Interviewer: What surface does this minibinder cover on its target, a bacterial DUF559 domain-containing protein?

The target sequence is: MKSELERRFLQHLYETGRRLPDQAQPLLPDYPARPDFYYEEARACVFCDGPVHDQPEVRAEDDRVRGDLRDLGYRMIVIRYDQDLEEQTQKYADVFG

The 94-residue binder starts as: KKKKKKKKKTKKGKKKKRRKKWIKYLKYLVAQIEALIFAEGDESEEEFRKEAIEEGEPLIKKSDVKFTDEEKKSFIKELIKMMMKRFREYKKRR

Modelled complex:
Amino acid sequence: MKSELERRFLQHLYETGRRLPDQAQPLLPDYPARPDFYYEEARACVFCDGPVHDQPEVRAEDDRVRGDLRDLGYRMIVIRYDQDLEEQTQKYADVFG
Amino acid sequence: KKKKKKKKKTKKGKKKKRRKKWIKYLKYLVAQIEALIFAEGDESEEEFRKEAIEEGEPLIKKSDVKFTDEEKKSFIKELIKMMMKRFREYKKRR
């Protein structure tokens, strides 16, 4: 399920001619987190959130981690399973092209 | 104001466009395979190479980039080279 959203996201980027990420699943050098994708130029972390991320405990941990990453100067992009991929990617056209 | 001339595709321009598509598809495959394989993090080098080939072959078949047999061989070699480089960098950092 998580792997499927990541696959669909990458496929969507490729098929629509948008910018592909520089890395997938990188271990960040300055924080113990592993975003699903990373764009180096924009310093943007992409998280693909499946339904499990709607659980309150998971959402609270997400808020904490992503807040910490934001404080370190990373941009946070969340791609949700329940929203249209084109709408979500168009929203961040400055990163995805 | 500069007039933008309509440029005919030349042999050089056609090869540049084809290489651009080739590099883009290579980057796409690397990202797809990294999302699947690096998430686990404990694989041997031999096991990782095998998985990278297994994941790459169907995607190459589905490509809108039409490969000759020689191009396919060269592309697979380049893909595995990139994946193994990233795998070794990952192991070195961890």

Designer: It covers a helix face bearing target L10 and Y14, then strands and loops from target L20 to F37. Binder helix 1 makes most of the contacts, with Y28 against target L10, Q11, Y14 and L20. Every structure and effect here comes from a computed interface, not a measurement. Each round is compared with the baseline, the best design so far.

Interviewer: D64Y+R93W in the binder: keep or toss, binding-wise?

Designer: Toss; predicted binding worsens. Binder D64, in a loop, has no stable target contact, while R93, in helix 3, grazes target L27 and P29. Both trade charge for aromatic bulk, but the variant cannot be placed reliably, and neither substitution can be singled out.

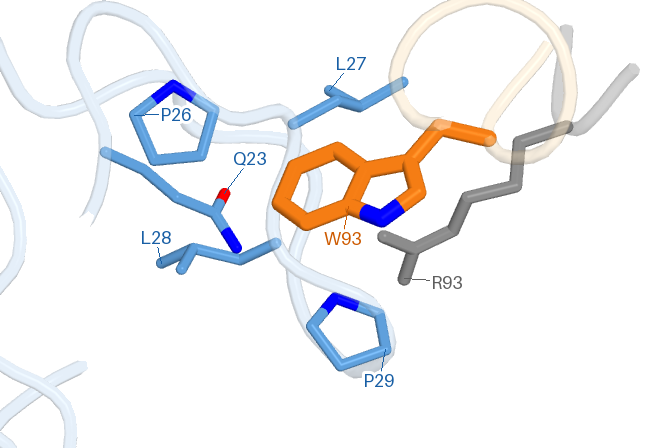
R93W on the baseline pose near target L27 and P29, with the old side chain gray, the new orange and target residues blue. The close-ups each come from a single predicted structure, whose polar contacts are dashed; the text goes by what most predictions agree on, which may be fewer bonds.

Interviewer: Does K27P+E34K improve binding, or is it a liability?

Designer: It's a severe predicted liability. In binder helix 1, K27 lies against target L20 and forms a salt bridge with target D22, and E34 hydrogen-bonds to the backbone of target A24. The new arrangement is uncertain, but proline could disrupt the helix, and reversing the charge at 34 could cost that bond.

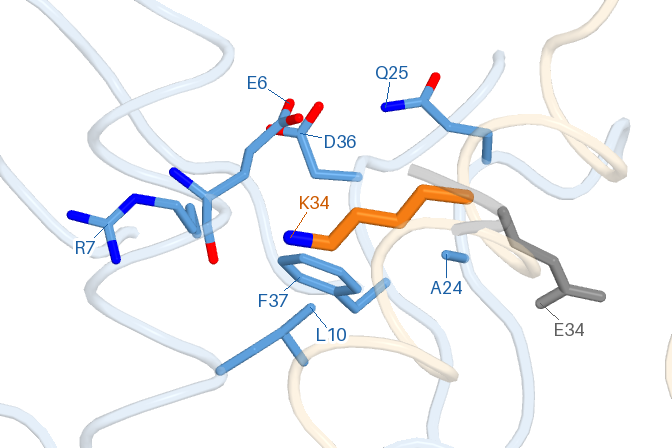
E34K on the baseline pose, near target A24, Q25 and D36.

Interviewer: Briefly: F38L and binding?

Designer: Greatly impairs it, in the prediction. Binder F38, in a loop, hydrogen-bonds through its backbone to target R34. Leucine could do the same, so that contact doesn't explain why no dependable pose emerges. Phenylalanine's particular shape may matter.

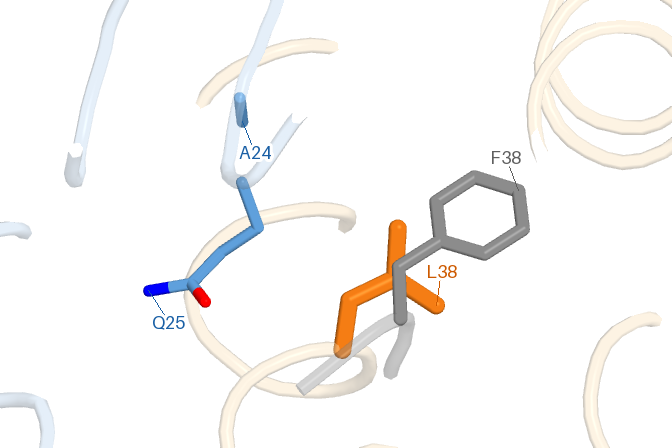
F38L beside target A24 and Q25.

Interviewer: Y25M: keep or toss?

Designer: Keep; predicted binding improves, and M25 joins the baseline. In binder helix 1, Y25 rests against target Y14, whereas the slimmer, flexible methionine only brushes it. Lighter contact doesn't itself explain the gain.

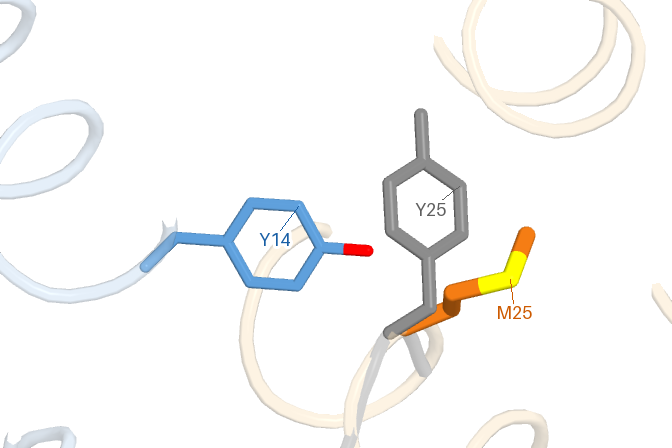
Y25M beside target Y14.

Interviewer: Is A31K+R93K an improvement or a liability?

Designer: A major liability, as modelled. Binder A31, in helix 1, sits against target L10, and R93 skims target L27, L28 and P29. The new contacts are unclear. A long, charged lysine probably suits the hydrophobic spot at 31 poorly, though R93K may contribute.

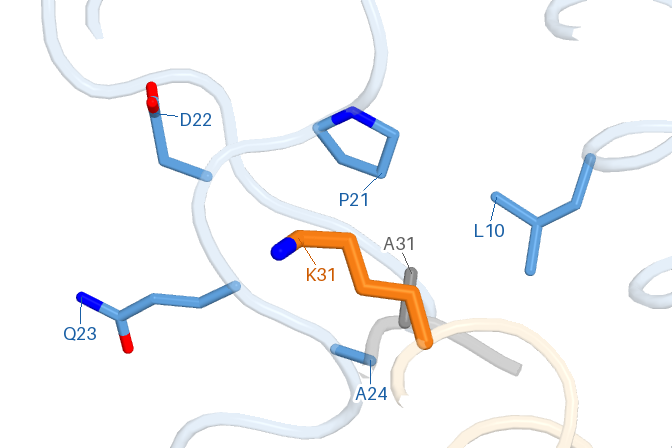
A31K among target L10, P21 and A24.

Interviewer: In short, Y28F+E34P+L36M and binding?

Designer: Predicted to impair it sharply. All three lie in binder helix 1: Y28 covers the patch around target L10 and Y14, E34 bonds to target A24, and L36 leans on target K2. Phenylalanine drops a hydroxyl, proline tends to break helices, and methionine is more flexible than leucine. Proline is a natural suspect, but the pose is unreliable and the three effects cannot be separated.

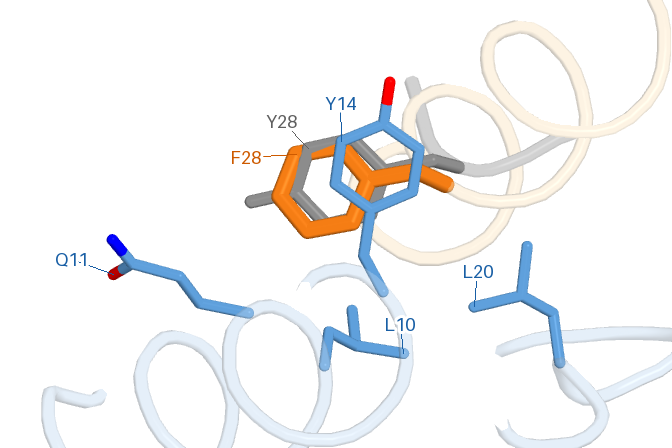
Y28F on the baseline pose, with target L10, Q11, Y14 and L20.

Interviewer: R93K+R94E: keep or toss?

Designer: Toss; predicted binding is far worse. Binder R94, at the chain's end, lies near the similarly charged target R34, so glutamate looks helpful on paper. Yet the variant has no trustworthy placement. Losing R93's light touch on the target loop might matter, but the contacts leave this unexplained.

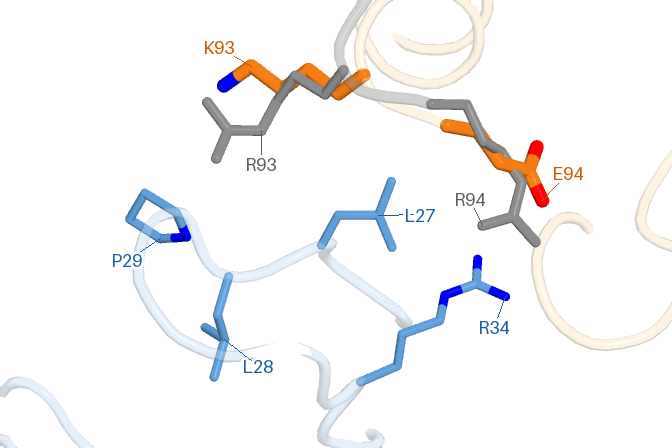
R93K+R94E on the baseline pose, near target L27, L28, P29 and R34.

Interviewer: Does Y28K+F38Y+A39M help binding, or is it a liability?

Designer: It's a large predicted liability. Binder Y28 lays its ring over a mostly hydrophobic patch. In the binder loop, F38 rests on target Q25 while bonding to target R34, and A39 just reaches target Q25. Where the variant sits is uncertain. Lysine seems a poor replacement for that ring, and the added hydroxyl and longer methionine could crowd the loop, but any of them might be responsible.

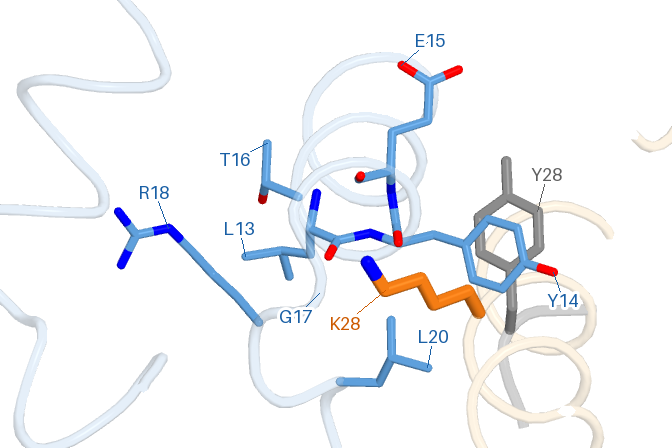
Y28K on the baseline pose, near target L13, Y14 and L20.

Interviewer: Briefly: E34S and binding?

Designer: Impairs it, as computed. Serine still sits against target A24 but lacks glutamate's hydrogen bond to that backbone, presumably because it is too short. Elsewhere, binder M25 settles onto target Y14, and binder K27 gains a bond to the backbone of target L20. Those gains apparently don't compensate, which suggests the glutamate's bond is valuable.

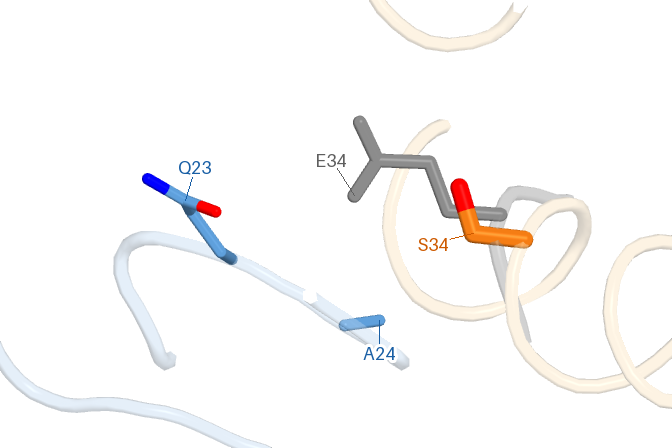
E34S beside target Q23 and A24.

Interviewer: A35E: keep or toss, for binding?

Designer: Toss; modelled binding falls steeply. Binder A35, in helix 1, makes glancing contact with target A24, Q25 and F37. The variant yields no reliable contacts to compare. Glutamate is much larger and carries a charge, so it may lack room or lose access to water beside the ring of target F37.

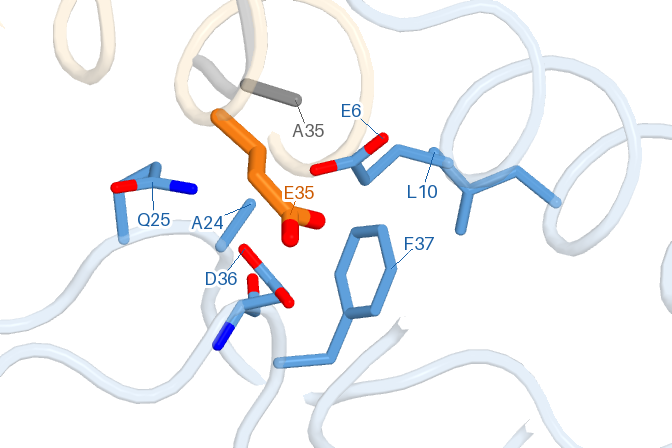
A35E on the baseline pose, among target A24, Q25, D36 and F37.

Interviewer: Is M25L+Q32F+F38Y a gain for binding or a liability?

Designer: A serious liability in the prediction, which leaves the pose in doubt. Binder M25 brushes target Y14, and binder F38 meets target Q25 and R34. Binder Q32, in helix 1, lies against target R7 and L10 and hydrogen-bonds to the former's backbone, something a phenylalanine side chain cannot do. F38Y now appears in two poor variants, but never alone, so the cause remains open.

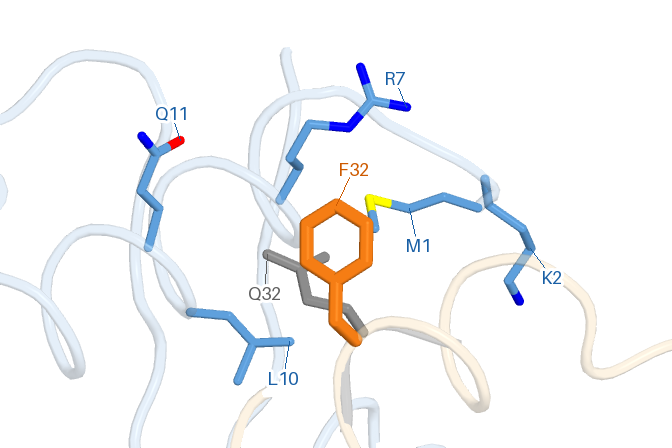
Q32F near target R7, L10 and Q11.

Interviewer: K24R+V30R and binding?

Designer: Predicted to improve it, and both enter the baseline. In binder helix 1, K24 simply rests on target Y14. R24 lies against target Y14, G17 and L20 and hydrogen-bonds to the backbones of target L13, Y14 and R18. Arginine's branched tip has several donors, which plausibly suit the exposed carbonyls where a helix ends. Binder V30 has no lasting target contact, while R30 grazes target D22. Meanwhile, binder E34 nestles against target A24, and binder F38 loses its backbone bond to target R34. R24 shows the richer change, but the credit belongs to the pair.

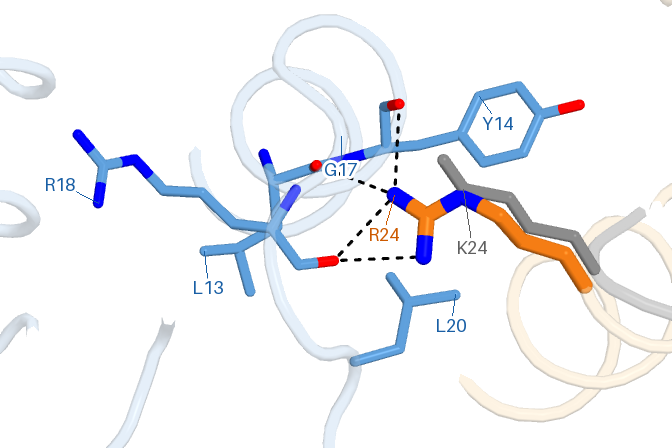
K24R with target L13, Y14, G17, R18 and L20.

Interviewer: E34F+A35G: keep or toss?

Designer: Toss; binding is expected to worsen. Binder E34 both touches and bonds to target A24, whereas F34 hardly reaches it. Binder A35 rests on target K2 in this baseline, while G35 only skims target A24 and Q25. Binder L59 gains contact with target Y14, but binder R86 loses its own bond to the target A24 backbone. Losing both bonds to that strand could explain the drop, and glycine may also loosen the helix.

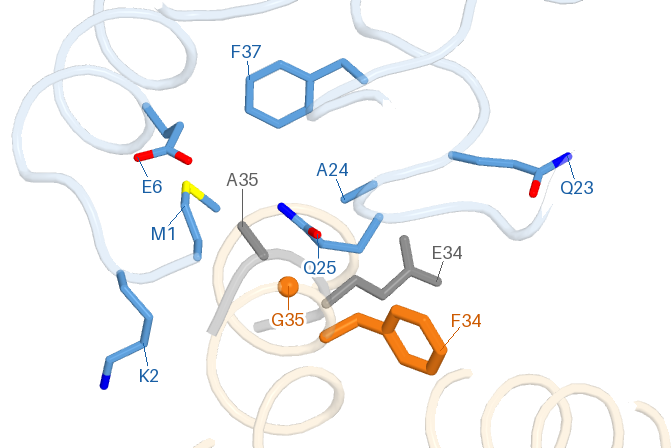
E34F+A35G near target K2, A24, Q25 and F37.

Interviewer: Does E34I improve binding, or is it a liability?

Designer: It's a heavy predicted liability, with no convincing placement on the target. Isoleucine's hydrocarbon side chain cannot replace glutamate's hydrogen bond to target A24. Serine also loses that bond at less cost, so isoleucine's branched, hydrophobic shape may be an additional problem.

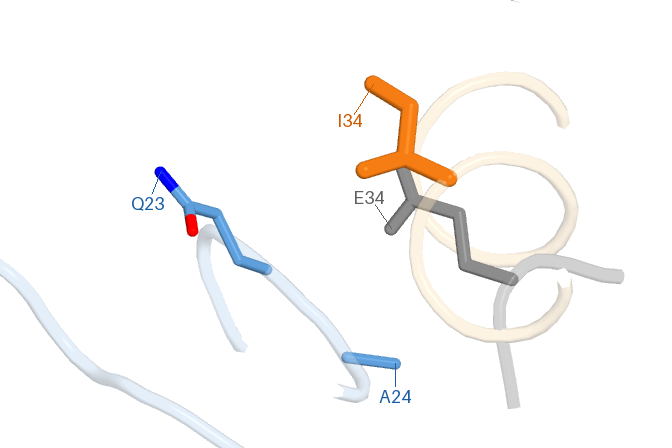
E34I on the baseline pose, beside target Q23 and A24.

Interviewer: Briefly: A31V+A35S+E51R and binding?

Designer: Greatly improves it, as modelled, and all three carry forward. Binder A31 touches target L10, while V31 also reaches target P21 and F37, suggesting that its extra methyl groups fill a hydrophobic hollow. Binder S35 exchanges alanine's contact with target K2 for light touches on target A24, Q25 and F37. Position 51, in binder helix 2, has no consistent target contact before or after. The gain comes even though binder Q32 lets go of target R7. Valine offers the clearest explanation, but no variant isolates it.

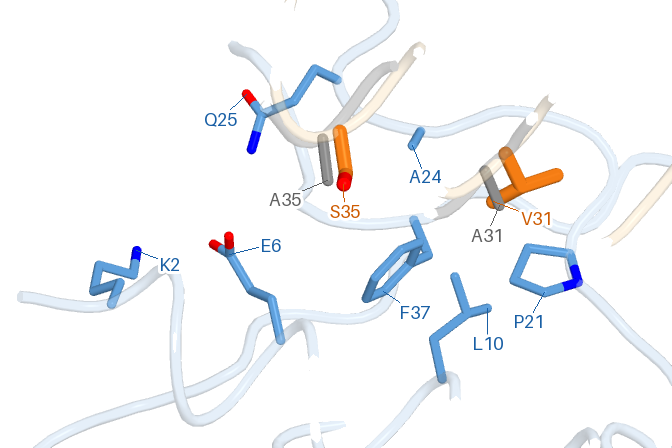
A31V+A35S among target L10, P21, A24, Q25 and F37.

Interviewer: K50R+E55L+K62I: keep or toss, binding-wise?

Designer: Toss; computed binding worsens. All three sit in binder helix 2 without a stable target contact in either form, yet the interface shifts. Binder Q32 regains target R7, and binder S35 presses on target F37. However, binder E34 stops nestling against target A24, and binder F38 and A39 lose, respectively, a contact and a backbone bond with target R34. Replacing two charges with hydrophobic groups may alter how the helices sit, though the link is indirect.

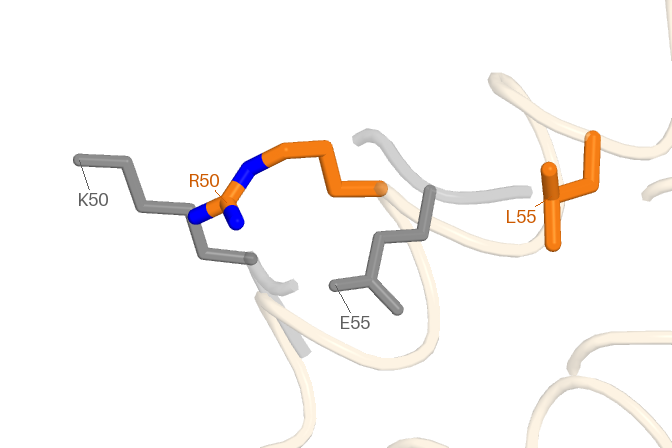
K50R+E55L with the old binder laid onto the new pose and no target residue near enough to draw.

Interviewer: Is P58E an improvement or a liability?

Designer: A predicted liability. Neither proline nor glutamate holds a target contact from this spot in binder helix 2. Still, binder A39 loses its backbone bond to target R34, and binder R86 loses its bond to the backbone of target Q25. The proline may set a bend that helps position those distant residues.

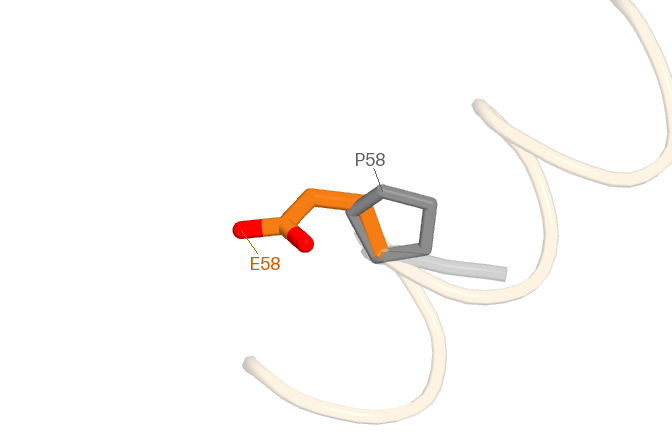
P58E, with no target residue close enough to show.

Interviewer: Which design comes out best overall?

Designer: The one carrying K24R+Y25M+V30R+A31V+A35S+E51R. Its predicted binding is far better than the starting design's, and its interface is modelled with confidence.

Its sequence is: KKKKKKKKKTKKGKKKKRRKKWIRMLKYLRVQIESLIFAEGDESEEEFRKRAIEEGEPLIKKSDVKFTDEEKKSFIKELIKMMMKRFREYKKRR

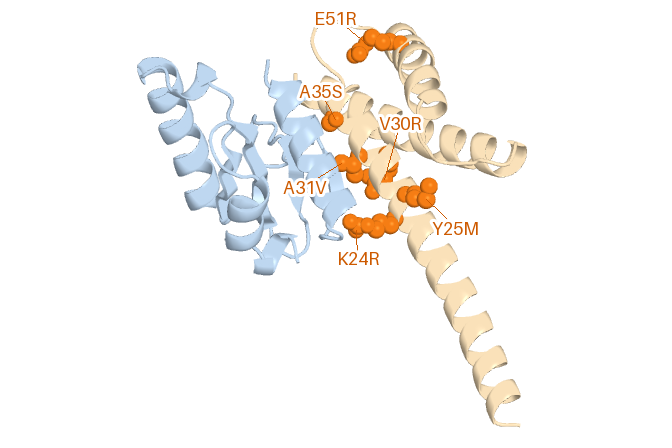
The whole final complex, with the target pale blue, the binder pale orange and side chains that differ from the start as orange spheres.

Interviewer: What does this target want from a binder?

Designer: The predictions favor a hydrophobic center ringed by hydrogen bonds to the target's backbone. At the center, binder helix 1 supplies aromatic Y28 over target L10, Y14 and L20, and compact V31 against target L10, P21 and F37, with binder Q32 alongside.

Long, charged side chains form the rim. Binder R24 bonds to the end of the target helix, K27 and R30 engage target D22, and E34 holds target A24. From binder helix 3, R86 bonds to target A24 and Q25, while R93 rests on target L27 and P29 and bonds to target L28 and Y31. In the binder loop, F38 lies against target Q25 and R34, and the A39 backbone bonds to that arginine.

The clearest things to avoid, judging from single substitutions, are serine or isoleucine at 34, leucine at 38, and glutamate at 35 or 58. Combined substitutions also argue, less firmly, against proline in helix 1, lysine at 28 or 31, and replacing R93. Even away from the interface, the predictions favor changes that leave the rim's bonds intact.